An antibody Fv against a cupin type-2 domain-containing protein

An arginine sits on a strand of our target, a cupin type-2 domain-containing protein, with leucines and valines nearby and proline-rich loops around it. This charge in largely nonpolar company marks the site we are looking at.

The target sequence is: MPPIDLTETADALPEAWSSLPLGLPGPTALKVLRMDGRPLPPERHDAAEALLVLDGVLRLLVDGVPVELRAGQLFVVGAGVEHAVAPGSTGTLVLVEPAAAA

The starting Fv, with its VH and VL domains, is: VH: EVQLVESGGGLVQPGGSLRLSCAASGLTISDDDMSWVRQAPGKGLEWVSVFGIGGSINNADSVKGRFTISRDNSKNTLYLQMNSLRAEDTAVYYCARIAVVSDNGVWGQGTTVTVSS VL: DIQMTQSPSSLSASVGDRVTITCRASQSIRFALNWYQQKPGKAPKLLIYAAKNLASGVPSRFSGSGSGTDFTLTISSLQPEDFAIYYCQELYDYLDSMTFGPGTKVDIK

The two are predicted to dock like this:
């Protein structure tokens, strides 16, 4: 199977902040999305998720505390931890989270 | 210790050009989003232009096509090239890093541009 | 484009008064709002970022509240140094554009 170019894939997505599963088997999903600078509302999940910035910058409020991720940085948001995307987050974001089955 | 210093303001005739400079110290301008904001005499604040950390550039509709934001990373300096100037462009021009999720905002003291015959 | 309004446009108050200034956005900007104080001949000074967070070095008599479209700056007990113009600013999509409110002038009575 050919390698996946994550930046090209994210750029081709019709909507920002809408993640594309990359088809990995097992209990873990690997996803990619495009960030468009617009904020997202607070959310929390039952399980931890990893956020990897491939290019650009991700600006978060994690329980009200600012966290900034630049290209090549990874942050794990713990289960039940409230987080919101702040304005100015742009580029390509890779997510690792539980697969949607439970 | 973080400082932004604008220069290059002055008196210019309508239709003229001017380049503003913003010298940064205590911060690296390529690490942050940088903006120009202006204030006409006796009026409120108006956003002019932004240079995003990833290289994206946007200008206010009122100056689009006439003003160009740029930066020189080796000089740690932000620029605003202003062409086809109009009387309505008369203002104090501020260079700024705008605070978003923390109190890391910085404003210069401004440079005055006067466009008149 | 997001339109910002402020109310009142001006007010007169005495030292010790509680002052409330409101800011309204034409569409939801969530928490993406700053408050500034500006005195004559000076650059704006950040008071509140992300709607509710007090900037470092700003006295605790200043507070911000609201989200979505309606926001409030409150000065719990006005001091002589607080007579200034106050601006709100939306940052919802600030790499595309940003908008300041028209300002509220707070004068000595």
């Amino acid at each position: 199977m050919p390698p996946i170019d994550l930046t090209e894939t994210a750029d081709a997505l019709p909507e920002a902040w809408s993640s594309l599963p990359l088809g990995l088997p097992g209990p873990t999903a690997l996803k990619v999305l495009r960030m468009d600078g617009r904020p997202l509302p607070p959310e929390r999940h039952d399980a931890a998720e990893a956020l990897l910035v491939l290019d650009g910058v991700l600006r978060l409020l994690v329980d009200g505390v600012p966290v900034e991720l630049r290209a090549g940085q990874l942050f794990v948001v713990g289960a039940g931890v409230e987080h919101a995307v702040a304005p100015g987050s742009t580029g390509t974001l890779v997510l690792v989270e539980p697969a949607a089955a439970a | 210790e973080v400082q932004l210093v604008e220069s290059g303001g002055g008196l210019v005739q309508p239709g003229g050009s001017l380049r503003l400079s913003c010298a940064a110290s205590g911060l690296t301008i390529s690490d942050d989003d940088m903006s120009w904001v202006r204030q006409a005499p006796g009026k409120g604040l108006e956003w002019v232009s932004v240079f995003g950390i990833g290289g994206s550039i946007n200008n206010a509709d009122s100056v689009k096509g006439r003003f160009t934001i740029s930066r020189d990373n080796s000089k740690n300096t932000l620029y605003l090239q202003m062409n086809s100037l109009r009387a309505e462009d008369t203002a104090v021009y501020y260079c700024a890093r705008i605070a978003v999720v923390s109190d890391n905002g910085v404003w210069g003291q401004g440079t005055t541009v006067t466009v008149s015959s | 484009d997001i339109q910002m309004t402020q109310s009142p446009s001006s007010l007169s108050a005495s030292v010790g008064d509680r002052v409330t200034i409101t800011c309204r956005a034409s569409q939801s900007i969530r928490f993406a709002l700053n408050w500034y104080q500006q005195k004559p001949g000076k650059a704006p000074k950040l008071l509140i970022y992300a709607a509710k967070n007090l900037a470092s070095g700003v006295p605790s008599r200043f507070s911000g509240s609201g989200s979505g479209t309606d926001f409030t700056l409150t000065i719990s007990s006005l001091q002589p140094e607080d007579f200034a113009i106050y601006y709100c600013q939306e940052l919802y999509d600030y790499l595309d554009s940003m908008t300041f409110g028209p300002g509220t002038k707070v004068d000595i009575k």

Every structure here, and every gain, loss or tie, is a computational estimate rather than a measurement. Residues are numbered sequentially along each chain, without an antibody numbering scheme.

That arginine is target R59. At the start it forms a salt bridge with VH D33 and a hydrogen bond with VL Y94. VH V100, VH V101 and VL F31 share a patch made of target L61, A86 and P87, while VL D93 pairs with target R38. We compare each variant with the best design so far, which we call the reference.

We begin with VL Y94→R, whose predicted interface is likely worse than that of the reference. The tyrosine, in CDR-L3, hydrogen-bonds to target R59 and lies against P87 and G88. With arginine, the complex cannot be modelled reliably. We can only infer the cause: a flat ring is gone, and a positive charge arrives near another.

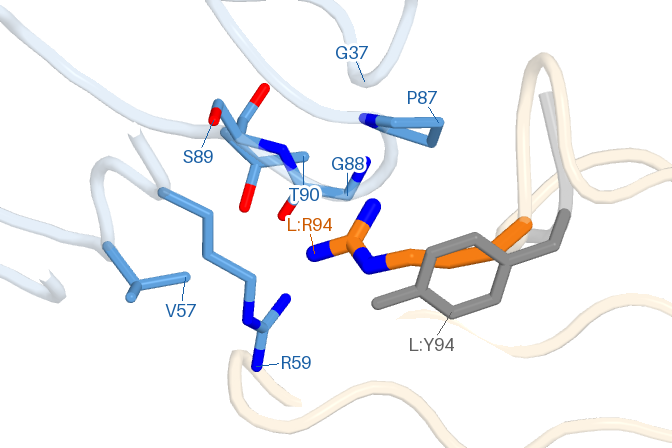
VL Y94→R laid onto the earlier design's pose near target R59, P87 and G88, with the old side chain gray, the new one orange and target residues blue. Only one of the repeated predictions is pictured each time, with dashes for its possible hydrogen bonds; only those that persist from model to model count as bonds in the text.

VL Y94→W may make the binder less potent, in its predicted binding, than the reference. Tryptophan keeps an aromatic surface for target P87, but it is bulkier and has no hydroxyl to offer R59. No dependable pose emerges, which suggests that aromatic character alone is insufficient.

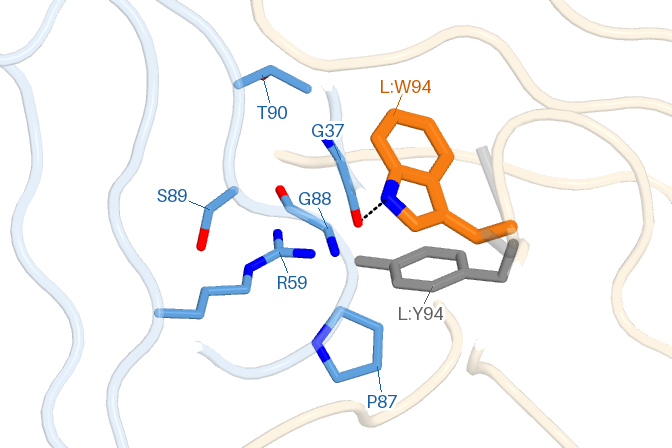
VL Y94→W with target R59, P87 and G88.

The VL Y94→A variant shows reduced binding in the model. Alanine removes both ring and hydroxyl, and the pose is again uncertain. Taken together, the three substitutions suggest that this spot suits tyrosine's particular combination of size, flatness and a polar tip.

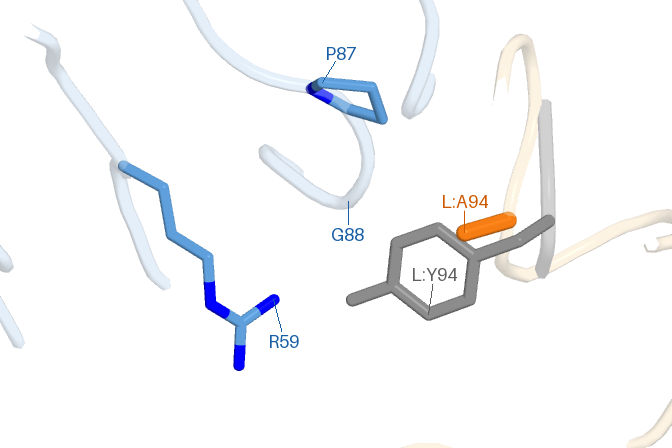
VL Y94→A laid onto the earlier design's pose, with target R59, P87 and G88.

For VH D33→P, the computed interface is likely poorer than the reference's. This CDR-H1 aspartate supplies the negative partner for target R59. Proline cannot form that salt bridge and also constrains the backbone. With no trustworthy pose to inspect, we cannot separate those effects.

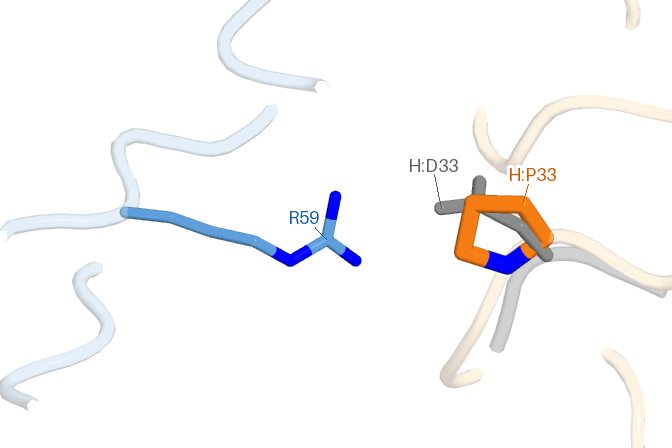
VH D33→P laid onto the earlier design's pose, with target R59.

VH V101→F is predicted to make the binder more potent. The valine, in CDR-H3, touches target L61 and A86. Phenylalanine keeps both and reaches R59, L60 and P66, so the ring appears to cover a largely nonpolar surface that valine is too short to span. Elsewhere, VH S102 picks up target P66, and VL R30 and F31 pick up target P39, while VH I53 lets go of target V57. This variant becomes the reference.

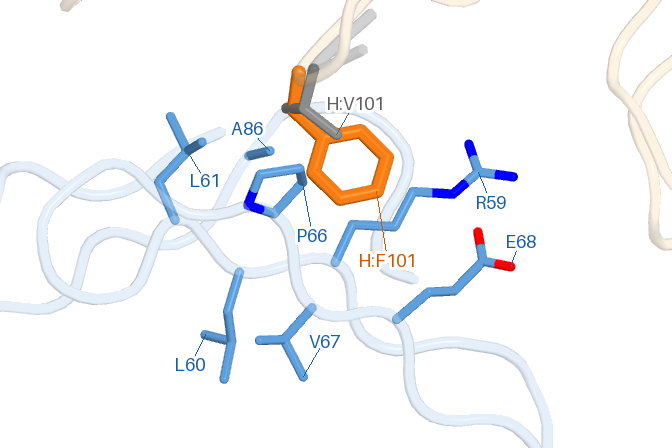
VH V101→F with target R59, L60, L61, P66 and A86.

The VH G54→K variant shows weaker predicted binding. The glycine in CDR-H2 has no lasting contact with the target, and lysine only grazes target D55, G56 and T90, without forming a salt bridge. The contacts do little to explain the loss; perhaps the loop needs glycine's backbone freedom.

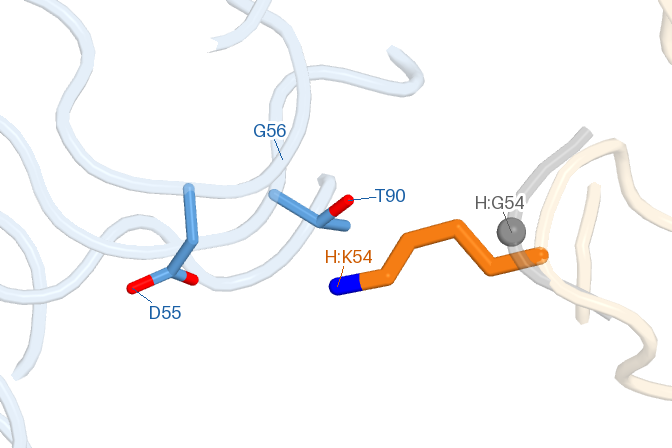
VH G54→K with target D55, G56 and T90.

With VL K52→S, the modelled interface is likely equal to that of the reference. Neither side chain at this CDR-L2 position engages the target consistently, so removing the charge seems to matter little. We keep the lysine.

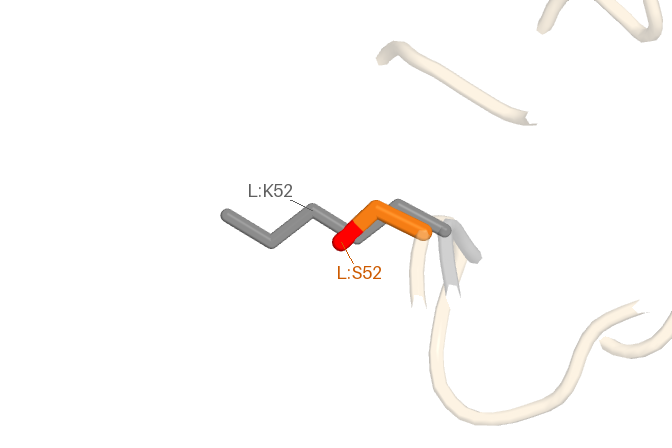
VL K52→S, with no target residue close enough to be drawn.

VH S102→Y may render the binder far less potent, according to the prediction. The small CDR-H3 serine rests against target P66. Tyrosine rings often pack well on proline, yet this variant yields no reliable pose. A broad, rigid ring may be hard to accommodate right beside VH F101.

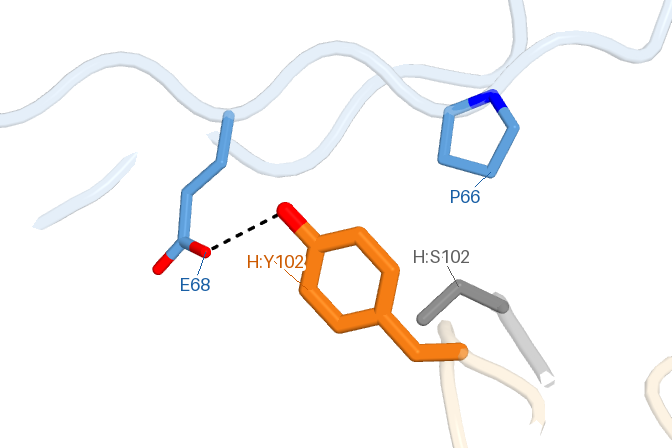
VH S102→Y with target P66 and E68.

The VL R30→I variant shows improved binding in the model. The arginine in CDR-L1 packs against target P39 and P41, with no salt bridge to make use of its charge. Isoleucine holds both prolines and adds L40 between them. A compact hydrocarbon side chain plausibly suits this nonpolar stretch better, and we carry it forward in the reference.

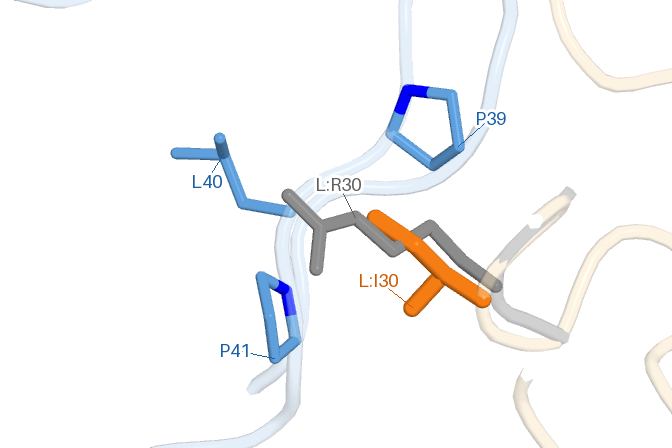
VL R30→I with target P39, L40 and P41.

For VL L95→H, the predicted interface is likely worse than the reference's. The CDR-L3 leucine by now only brushes target G88 and T90. Histidine packs against target D36 and G37 and hydrogen-bonds to their backbone. VH I53 also gains target V57, and VL L91 gains target P87, but VL D93 loses its packing against target R38. That disturbance, or the cost of burying a polar ring, may outweigh the additions.

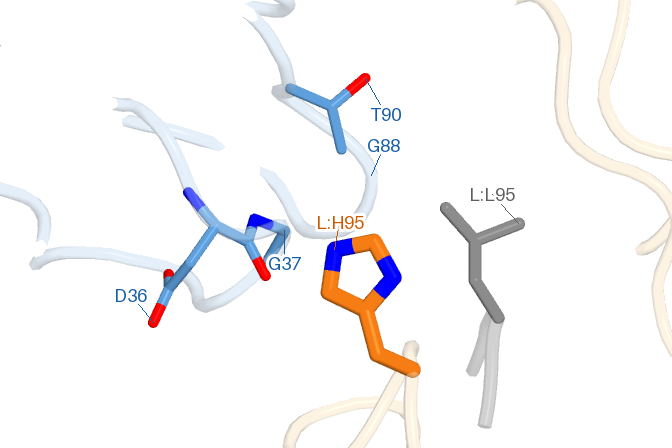
VL L95→H with target D36, G37, G88 and T90.

VH I53→L is expected to leave the binder about equally potent. The isoleucine in CDR-H2 skims target V57, R59, E68 and R70, whereas leucine settles against R70. Rearranging the same atoms at the rim of the site appears to buy nothing, and isoleucine stays.

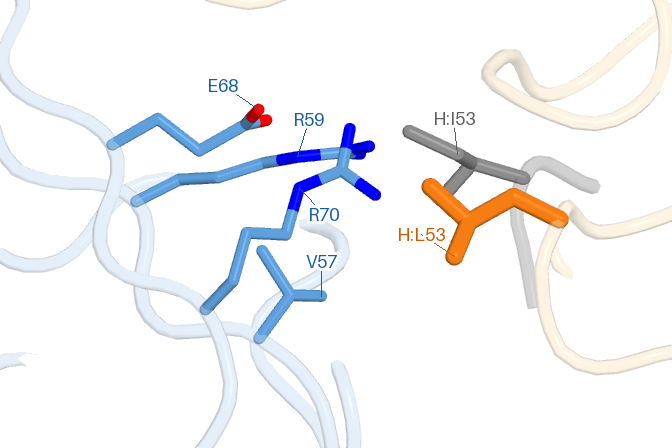
VH I53→L with target V57, R59, E68 and R70.

The VL L91→F variant shows reduced computed binding. Leucine at this CDR-L3 position makes only glancing contact with target P87, and phenylalanine packs against it more fully. That extra contact does not explain a loss, though the ring might strain the binder's own packing.

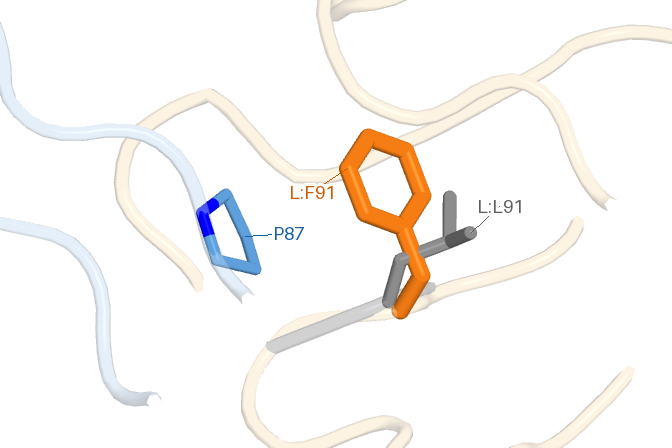
VL L91→F with target P87.

With VH S102→R, the modelled interface is likely better than that of the reference. Both side chains pack against target P66, so the contacts leave the gain unexplained. Arginine's flexible stem may cover the proline better, and its charge may suit nearby target E68, although no salt bridge appears. This is our new reference.

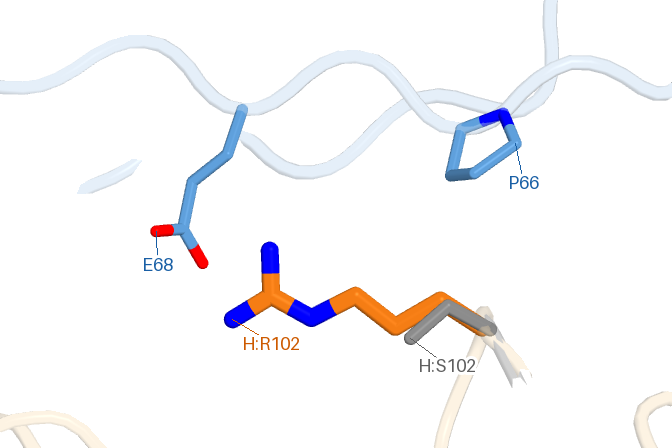
VH S102→R with target P66 and E68.

VH R102→Y is predicted to make the binder far less potent. Here we have a pose to examine. Tyrosine keeps target P66 and both packs against and hydrogen-bonds to E68, while VH F101 adds target L60 and V67. But the salt bridge from VH D33 to target R59 is lost. The ring may shift the interface at that pair's expense, which could also account for the earlier tyrosine result at this position.

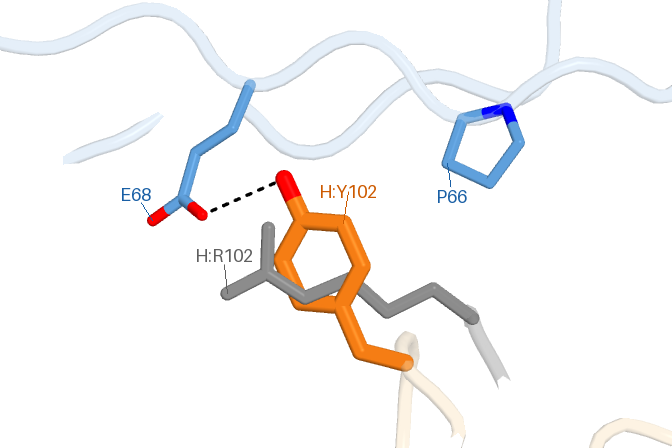
VH R102→Y with target P66 and E68.

The VL Y49→W variant shows essentially unchanged predicted binding. This framework tyrosine has no persistent target contact. Tryptophan reaches target L61, but VH F101 loses its own contact with that leucine. One ring seems simply to stand in for the other, and we retain the tyrosine.

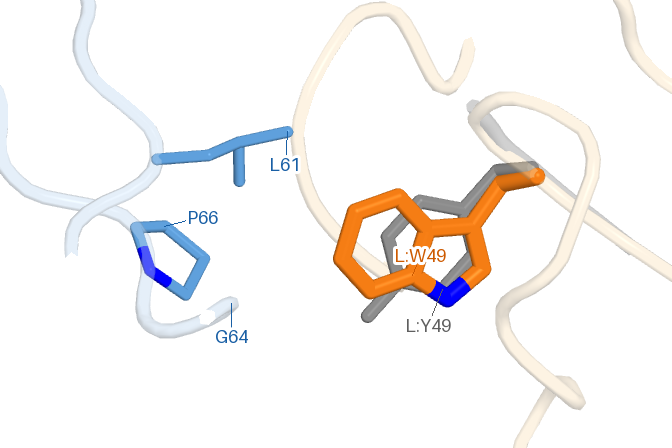
VL Y49→W with target L61, G64 and P66.

We return to VH I53→L, now alongside VH R102, and the computed interface is likely on a par with the reference's. Isoleucine lightly touches target V57, R59 and E68; leucine lightly touches V57, R59 and R70. Neither is firmly engaged, which fits the tie, and the reference stands.

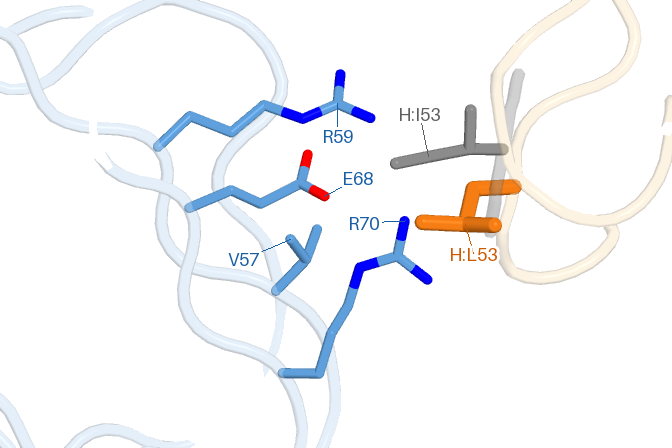
VH I53→L with target V57, R59, E68 and R70.

VL L91→V may lower the binder's predicted potency. Valine, like leucine, scarcely meets target P87, and VL I30 picks up target L40, a contact that comes and goes between models. Nothing there accounts for the decline. Since a larger and a smaller side chain both fare worse, leucine may be the size that best supports CDR-L3.

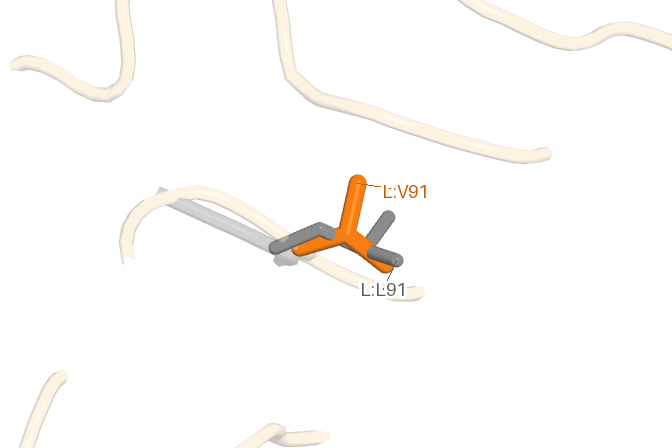
VL L91→V, with no target residue close enough to be drawn.

The VH S56→R variant shows about the same binding in the model. The CDR-H2 serine makes no regular target contact. Arginine reaches target T90, and VH I53 gains target G88, but these peripheral contacts apparently add little. The substitution is not carried forward.

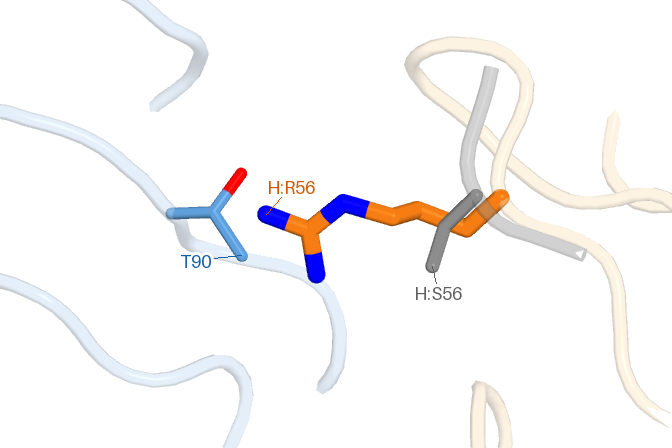
VH S56→R with target T90.

The best design overall therefore carries VH V101→F/VH S102→R/VL R30→I. Its predicted binding is far better than that of the starting Fv, with moderate confidence in the modelled interface.

Its sequence is: VH: EVQLVESGGGLVQPGGSLRLSCAASGLTISDDDMSWVRQAPGKGLEWVSVFGIGGSINNADSVKGRFTISRDNSKNTLYLQMNSLRAEDTAVYYCARIAVFRDNGVWGQGTTVTVSS VL: DIQMTQSPSSLSASVGDRVTITCRASQSIIFALNWYQQKPGKAPKLLIYAAKNLASGVPSRFSGSGSGTDFTLTISSLQPEDFAIYYCQELYDYLDSMTFGPGTKVDIK

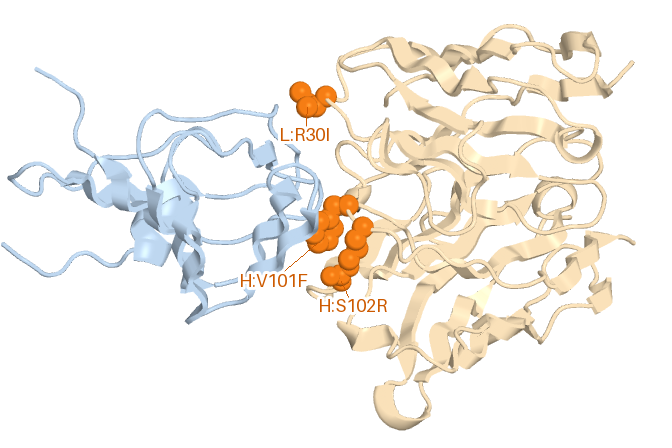
The whole final complex, with the target pale blue, the binder pale orange and side chains that differ from the start as orange spheres.

So what does this target want? The predictions favor keeping both polar partners of target R59: an aspartate at VH 33, and a tyrosine at VL 94 that also covers target P87 and G88. Beside them, they favor phenylalanine at VH 101, spread over target R59, L61, P66, E68 and A86. They prefer a flexible arginine at VH 102, against target P66, and a nonpolar isoleucine at VL 30, against target P39 and P41.

The rest of the modelled interface comes from positions we have not varied. VL F31 spans target P39, L61 and A84 through P87, and VH V100 rests on target P87. VL Y92 lies along target R38 and P39, and VL D93 forms a salt bridge with that arginine.

The predictions argue most strongly against tyrosine at VH 102. They also disfavor proline at VH 33, lysine for the glycine at VH 54, histidine at VL 95, and resizing the leucine at VL 91. The substitutions tried at VH 53, VH 56, VL 49 and VL 52 make little difference. Added contacts alone are a poor guide: what the predictions favor is fuller coverage of the nonpolar surface, with the pairings to target R59 and R38 left intact.